# Mutating an antibody Fv against antibiotic biosynthesis monooxygenase

The target was antibiotic biosynthesis monooxygenase from an Acidimicrobiaceae bacterium.

Target sequence (residues unprefixed below): MQLIYFETVRDSHDNDDLHATAVADMRVLAEETDGFVQWRDRDEGLTYWGVVIFENEEAAVRWSTHPDHARIHNLAEGGLYASIRTIAFDSVRDKSYRDGA

Starting Fv (heavy chain H: and light chain L:, each numbered sequentially): VH: QVQLVQSGAEVKKPGSSVKVSCKASGGTFNKHLDGWVRQAPGQGLEWVGSVIPAYGITNYARKFQGRVTITADKSSNIAYMELTSLRFEDTAVYYCARAYFELIREISRYRYRGMDVWGQGTTVTVSS VL: QSALTQPPSASGSPGQSVTISCTGTYNGVRFFRFASWYQQHAGKVPKLMIFEVSERPSGVPDRFSGSKSGNTASLTVSGLQAEDEADYYCSSILSLFSPIVFGGGTKLTVL

Modelled complex:
Amino acid sequence: MQLIYFETVRDSHDNDDLHATAVADMRVLAEETDGFVQWRDRDEGLTYWGVVIFENEEAAVRWSTHPDHARIHNLAEGGLYASIRTIAFDSVRDKSYRDGA
Amino acid sequence: QVQLVQSGAEVKKPGSSVKVSCKASGGTFNKHLDGWVRQAPGQGLEWVGSVIPAYGITNYARKFQGRVTITADKSSNIAYMELTSLRFEDTAVYYCARAYFELIREISRYRYRGMDVWGQGTTVTVSS
Amino acid sequence: QSALTQPPSASGSPGQSVTISCTGTYNGVRFFRFASWYQQHAGKVPKLMIFEVSERPSGVPDRFSGSKSGNTASLTVSGLQAEDEADYYCSSILSLFSPIVFGGGTKLTVL
């Protein structure tokens, strides 16, 4: 699996709705990409961060290099974000517990 | 009950420009996208571009990039589409249409209602 | 640059059901989460019949229904009536900041 950590930082609350719209657009694009596994995020006011998980690097690259990924970013970016950070991780171990049975 | 009323038909020469207006009446507080869709004689519907007035964000079809400008005046509730360097193939009916959307912030999603309100259309004829 | 592919025509007799397909992807991703269908009678403005795949606006009869499967959205018109003779366009967006895409249209004839 590949996990992508993403973080955005804004200077003010003036564009809260635009930010929420851009995040929702990015989430739609991820969910409609073959190999999507999970999206989890957190709004900490002016810092917004999350993770998106894909089955493999090929799927994650389809999302991150999709023309509409850049379009959403560019249409919303004109002064919206003070910083944007992304980090890609490959899983080396995947374990889960289920209680019972 | 929002209504979209467009400006009247236009006859233009090749190389000139046209600016079509679209006035909304009936009041709306909901977030929306104002889209422009054209239909050449005997042809299908073709998206030209759109604006989200609340954000001032525009989006243009690639074939019109560089020739089209779409604006919205929130105070008057009027959207405009201007198409420059007109060609014979730009002869079409130009519609404005409105699509509402609603943010669902708790789950980072939105609803999208499609274009459920259409203007009456503006015929633009490009001839010598 | 994507196209939504619709059959150029469809037909049925009064009372029958007709299904119009709309097939495509947009830049390699699934494209029909926000599928819409528009009806256009000759000389009239388009009318929204279905949005978000299967939702009907107020005033649209329940004999119009929508669905999707894989890379195909479908409009089904049941209990076909003479007034259903029109052009039908599928449309979709990938997301709000993405282009709006229309299919080429299907001319529905009621025999």

All structures and outcomes here were computed, and none was checked by experiment.

## H:Pro53 to Arg, L:Ser95 to Leu and L:Phe97 to Leu

In the starting design, our first reference, H:Pro53 made no lasting target contact. In CDR-L3, L:Ser95 hydrogen-bonded to Asp25, while L:Phe97 lay against Thr21, Ala22, Asp25, Ile72 and Leu75.

We expected stronger binding from this variant, and it became the reference. L:Leu95 reached Asp25, Val28, Leu29 and Asp68, L:Leu97 let go of Ile72 and Leu75, and H:Arg53 stayed off the target. Better hydrophobic packing at L:95 was a plausible cause, though no mutation was tested alone.

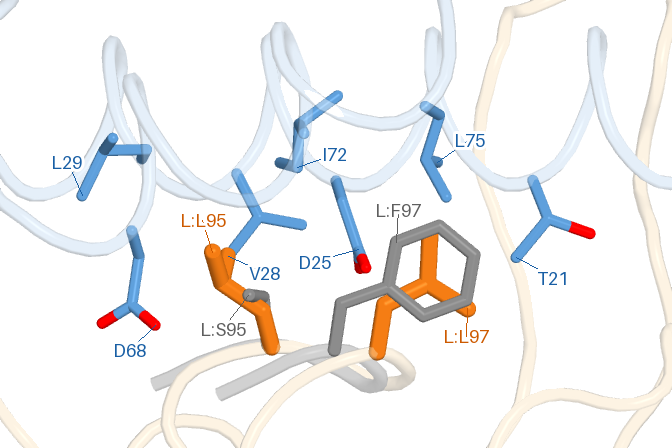
L:Phe97 to Leu and L:Ser95 to Leu near Thr21, Asp25, Val28 and Leu29, with old side chains gray, new ones orange and target residues blue. Dashes in these pictures mark polar contacts in a single prediction; the description keeps to bonds found in a majority of the models.

## H:Arg105 to Lys and H:Tyr110 to Asn

In CDR-H3, H:Arg105 paired with Asp17, touched Ala20 and hydrogen-bonded to the Asp16 backbone. H:Tyr110 covered Ala24, Asp25 and Val28, hydrogen-bonding to Asp25.

Together these mutations impaired predicted binding. Lysine kept the salt bridge but lost Asp16. Asparagine bonded to Asp25 and Thr21 but left Ala24 and Val28, so polar contacts perhaps could not replace the ring's packing.

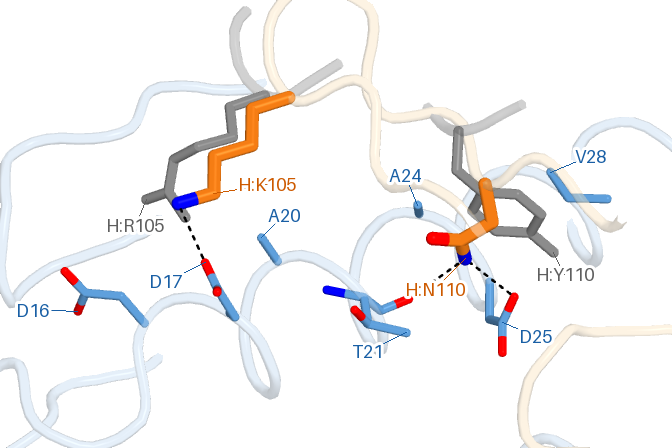
H:Tyr110 to Asn and H:Arg105 to Lys, with Asp16, Asp17, Ala24, Asp25 and Val28.

## H:Tyr55 to Phe and L:Leu96 to Val

H:Tyr55, in CDR-H2, rested on Asp17, Leu18 and Thr21, hydrogen-bonding to Thr21 and the Asp17 backbone. L:Leu96 touched Thr21 and bonded to Asp25 through its backbone.

The model pointed to weaker binding than the reference's. Valine preserved the leucine's contacts, whereas phenylalanine kept the packing but lost both hydrogen bonds, making the missing hydroxyl the likelier cause.

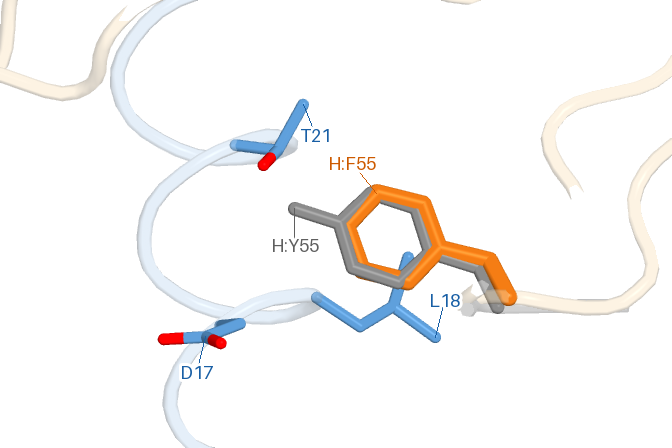
H:Tyr55 to Phe beside Asp17, Leu18 and Thr21.

## H:Tyr55 to Arg and L:Leu97 to Gly

This design replaced the same tyrosine along with L:Leu97, which touched Thr21, Ala22 and Asp25.

The modelled binder became far less sticky. H:Arg55 formed a salt bridge with Asp17 but lost Leu18, and H:Lys31 lost its own bridge to Asp17. Glycine offered only backbone bonds, to Asp25 and Arg71. The new charge pair apparently could not repay the packing lost at both sites.

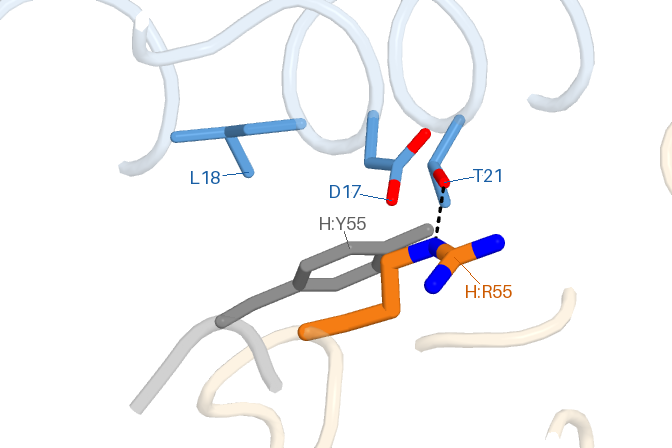
H:Tyr55 to Arg with Asp17, Leu18 and Thr21.

## H:Tyr55 to Pro, H:Ile57 to Leu and L:Leu97 to Ile

H:Tyr55 and L:Leu97 both leaned on Thr21, while H:Ile57 touched Leu75.

In predicted binding, this was a step backward. Proline lost Leu18 and the tyrosine's hydrogen bonds, H:Leu57 left Leu75, and L:Ile97 shifted toward Arg71, Ile72 and Leu75. A looser hold on the helix around Thr21 probably contributed.

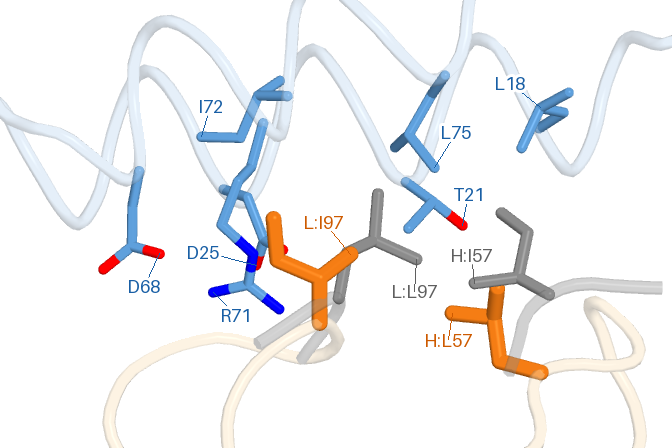
L:Leu97 to Ile and H:Ile57 to Leu, with Thr21, Arg71, Ile72 and Leu75.

## H:Ser108 to Trp and H:Arg109 to Asp

H:Ser108 hydrogen-bonded to Asp41 on a target strand. H:Arg109 paired with Glu31, although it sat near the like-charged Arg27.

Versus the reference, this design was predicted to bind worse. Tryptophan traded the hydrogen bond for contacts with His19, Ala20, Val23, Asp43 and Tyr48. H:Asp109 only grazed the target, and both it and L:Arg33 lacked the former bridges to Glu31. Reversing a charge beside this acidic patch may have outweighed the added packing.

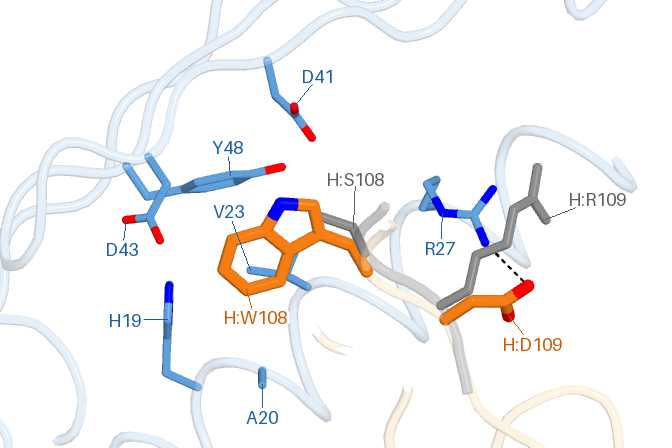
H:Ser108 to Trp and H:Arg109 to Asp, with Val23, Arg27, Asp41 and Tyr48.

## H:Tyr110 to Phe and L:Leu97 to Tyr

Both original residues hydrogen-bonded to Asp25, H:Tyr110 with its side chain and L:Leu97 with its backbone.

We expected weaker binding here. H:Phe110 lost that bond and merely brushed Ala24, Asp25 and Val28, suggesting that the hydroxyl helped seat the ring. L:Tyr97 bonded to Thr21 and reached Leu75, but H:Tyr55 lost Leu18 and its bond to Asp17, so either mutation could have been responsible.

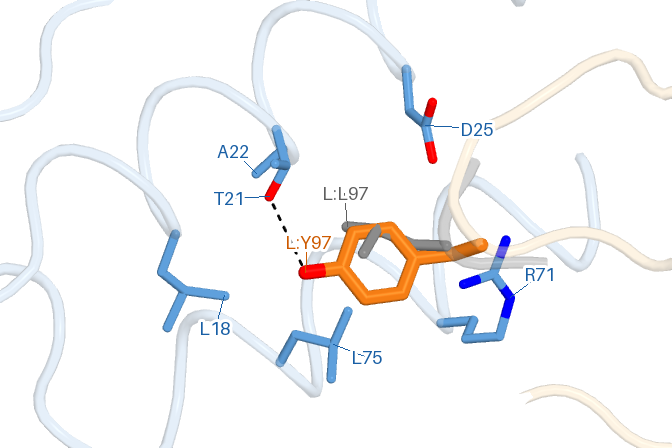
L:Leu97 to Tyr among Leu18, Thr21, Asp25 and Leu75.

## L:Arg30 to Lys and L:Pro99 to Arg

L:Arg30, in CDR-L1, lay against Glu32, shared a backbone hydrogen bond with it and paired with Asp34. L:Pro99 skimmed Arg71.

These mutations severely impaired predicted binding. The model found no reliable placement for the Fv, so contacts could not explain the loss. Replacing proline might have loosened CDR-L3 while bringing positive charge near Arg71.

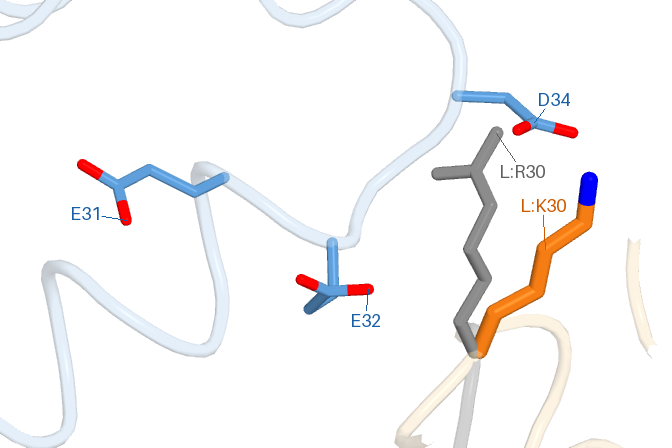
L:Arg30 to Lys with Glu31, Glu32 and Asp34.

## L:Tyr26 to His and L:Phe31 to Pro

L:Tyr26 touched His66 and Asp68, hydrogen-bonding to the latter. L:Phe31 had no consistent target contact.

The prediction was for stronger binding, and this design became the reference. Histidine only brushed Asp34 and proline stayed clear of the target, so their contacts did not explain the gain. Proline may have steadied the loop carrying L:Arg30.

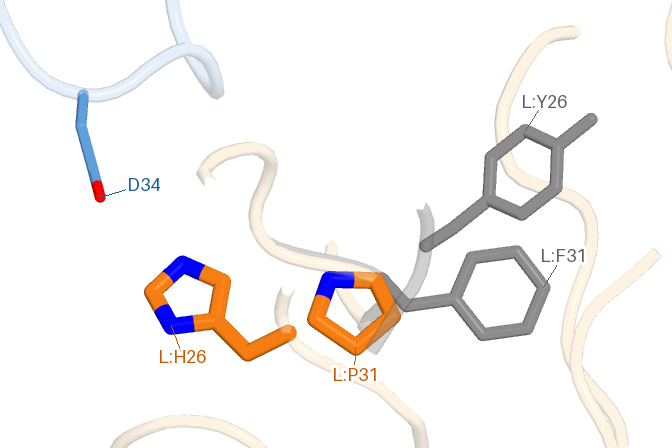
L:Tyr26 to His and L:Phe31 to Pro, shown with Asp34 and the old binder superposed on the new pose.

## H:Arg105 to Gln, L:Phe34 to Ile and L:Leu97 to Trp

H:Arg105 now bridged to both Asp17 and Asp43. L:Phe34 touched Val28, and L:Leu97 touched Thr21.

The modelled Fv became much less sticky. Glutamine lost both salt bridges, and isoleucine left Val28. Tryptophan spread across Leu18, Thr21, Ala22, Ile72 and Leu75, but H:Tyr55 lost its hydrogen bonds. The larger ring apparently could not offset these losses and may have crowded the tyrosine.

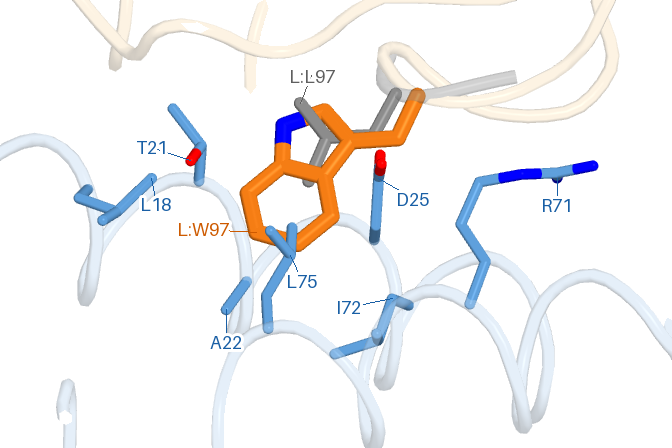
L:Leu97 to Trp among Leu18, Thr21, Ala22, Ile72 and Leu75.

## L:Arg30 to Met and L:Leu96 to Met

In this reference, L:Arg30 paired with Glu32 and Asp34 and bonded to the backbones of Glu31 and Glu32. L:Leu96 still contacted Thr21 and Asp25.

Computed binding was a step down from the reference. L:Met96 kept the leucine's contacts, but L:Met30 retained only the backbone bond to Glu32. The lost salt bridges were the likelier cause.

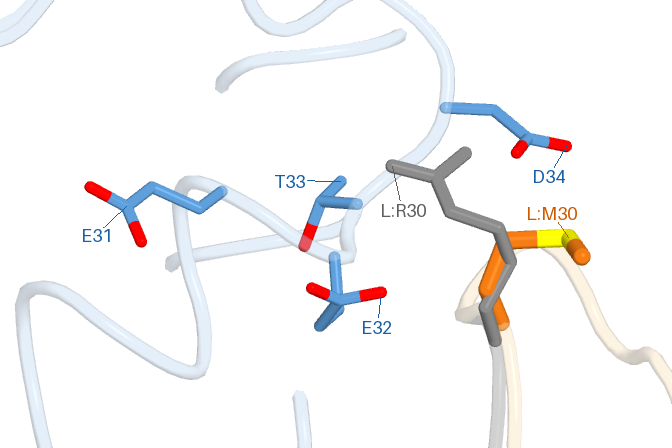
L:Arg30 to Met beside Glu31, Glu32, Thr33 and Asp34.

## L:Arg30 to Gly and L:Leu95 to Ser

L:Arg30 held the acidic Glu32 and Asp34, while L:Leu95 nestled against Asp25, Val28, Leu29 and Asp68.

Relative to the reference, this variant was predicted to bind far worse. Glycine scarcely reached Glu32, and serine touched only Asp25. Losing a charged anchor and a hydrophobic one together probably explained the size of the drop.

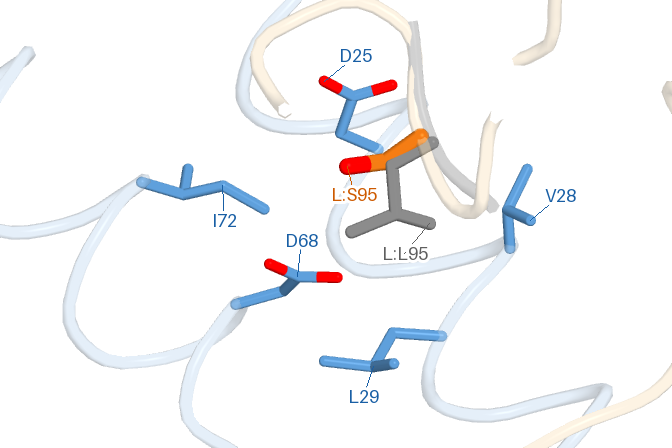
L:Leu95 to Ser with Asp25, Val28, Leu29 and Asp68.

## H:Ile57 to Leu, L:Leu94 to Met and L:Leu97 to Glu

H:Ile57 touched Leu75, and L:Leu94 lightly contacted Val28, Leu29, His66 and Asp68. L:Leu97 sat against Thr21, its backbone bonded to Asp25.

We expected much weaker binding, and no trustworthy complex emerged. A glutamate near Asp25, in a largely nonpolar site, was a chemically reasonable suspect, but there were no contacts to confirm it.

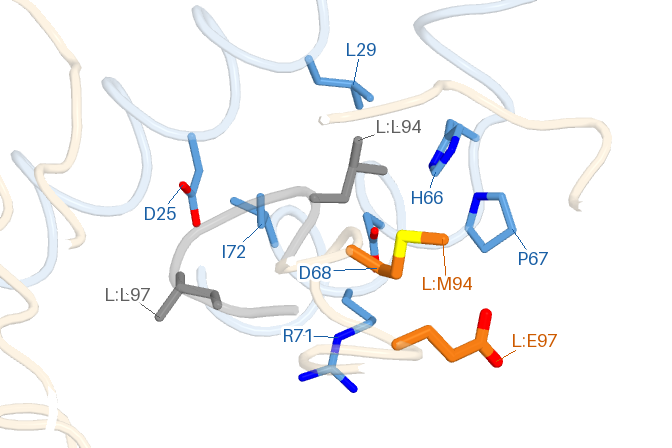
L:Leu97 to Glu and L:Leu94 to Met, overlaid on the earlier design's pose with Asp25, Leu29, Asp68 and Ile72.

## H:Ile57 to Leu and H:Ser108 to Asp

H:Ile57 rested on Leu75, and H:Ser108 hydrogen-bonded to Asp41.

These mutations had essentially no effect on predicted binding, and the reference stayed. Leucine kept Leu75. Aspartate lost the hydrogen bond and sat near the like-charged Asp41, but gained contact with Val23, which may have compensated.

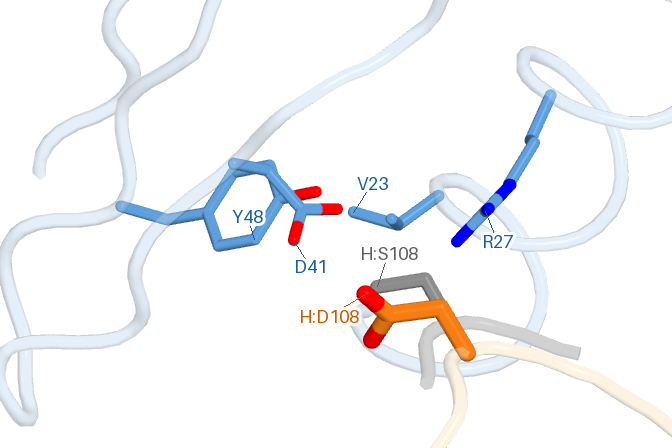
H:Ser108 to Asp with Val23, Arg27, Asp41 and Tyr48.

## H:Lys31 to Leu and H:Ser108 to Thr

H:Lys31, in CDR-H1, formed a salt bridge with Asp17, while H:Ser108 contacted only Asp41.

The model indicated stronger binding, making this the new reference. Leucine gave up the bridge and only grazed Asp17. Threonine kept the Asp41 hydrogen bond and added packing against Val23, Ala24, Arg27 and Asp41. Its extra methyl group was the likelier benefit, though it was not tested alone.

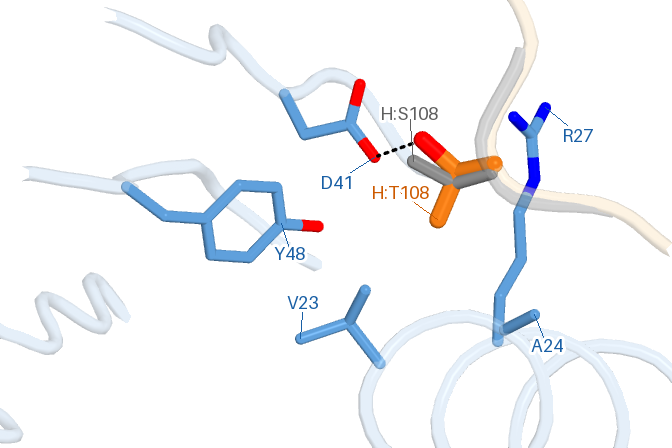
H:Ser108 to Thr among Val23, Ala24, Arg27 and Asp41.

## L:His26 to Tyr and L:Leu95 to Ile

L:His26 brushed Asp34, and L:Leu95 contacted Asp25, Val28, Leu29 and Asp68.

The modelled binder was about as sticky as before, so neither mutation was kept. Tyrosine hydrogen-bonded to Asp34, and isoleucine kept the leucine's partners while adding Ile72. Both sites seemed tolerant of these swaps, hinting that the earlier CDR-L1 gain owed more to L:Pro31 than to histidine.

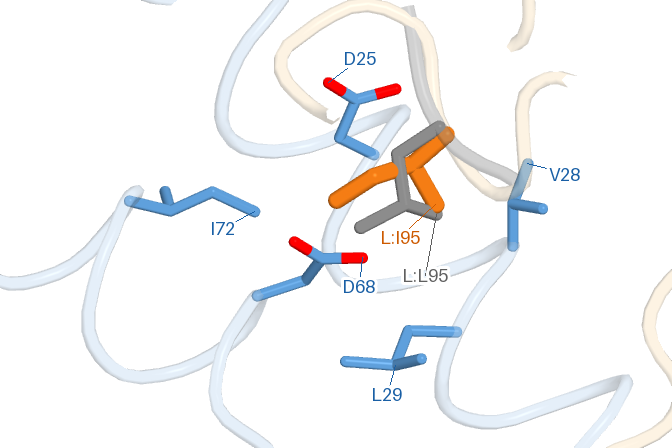
L:Leu95 to Ile with Asp25, Val28, Leu29, Asp68 and Ile72.

## The final design and what the target wanted

The best design carried H:Lys31 to Leu, H:Pro53 to Arg, H:Ser108 to Thr, L:Tyr26 to His, L:Phe31 to Pro, L:Ser95 to Leu and L:Phe97 to Leu. It was predicted to bind far better than the start, with a confidently modelled interface.

Final sequence: VH: QVQLVQSGAEVKKPGSSVKVSCKASGGTFNLHLDGWVRQAPGQGLEWVGSVIRAYGITNYARKFQGRVTITADKSSNIAYMELTSLRFEDTAVYYCARAYFELIREITRYRYRGMDVWGQGTTVTVSS VL: QSALTQPPSASGSPGQSVTISCTGTHNGVRPFRFASWYQQHAGKVPKLMIFEVSERPSGVPDRFSGSKSGNTASLTVSGLQAEDEADYYCSSILLLLSPIVFGGGTKLTVL

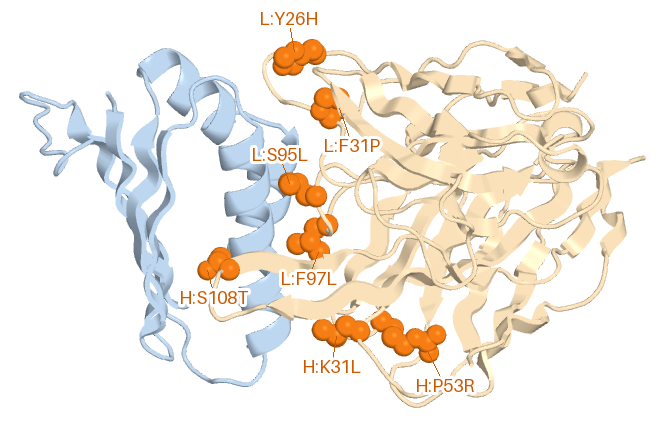
The whole final complex, with the target pale blue, the binder pale orange and side chains differing from the start as orange spheres.

The predictions favored a close grip on the target helix running through Asp17, Thr21, Asp25 and Val28. Tyrosines at H:55 and H:110 supplied both packing and hydrogen bonds. Leucine or isoleucine suited L:95, against Val28 and Leu29, and leucine suited L:97, beside Thr21. At H:108, threonine combined a bond to Asp41 with modest packing.

Around that core, the predictions favored arginines facing acidic residues: H:Arg105 at Asp17, H:Arg109 at Glu31, and L:Arg30 at Glu32 and Asp34. The H:Lys31 salt bridge appeared dispensable. Although mutations always came in combination, the results argued against replacing those three arginines or either core tyrosine, shrinking L:95 to serine, or putting glycine, glutamate or a bulky ring at L:97.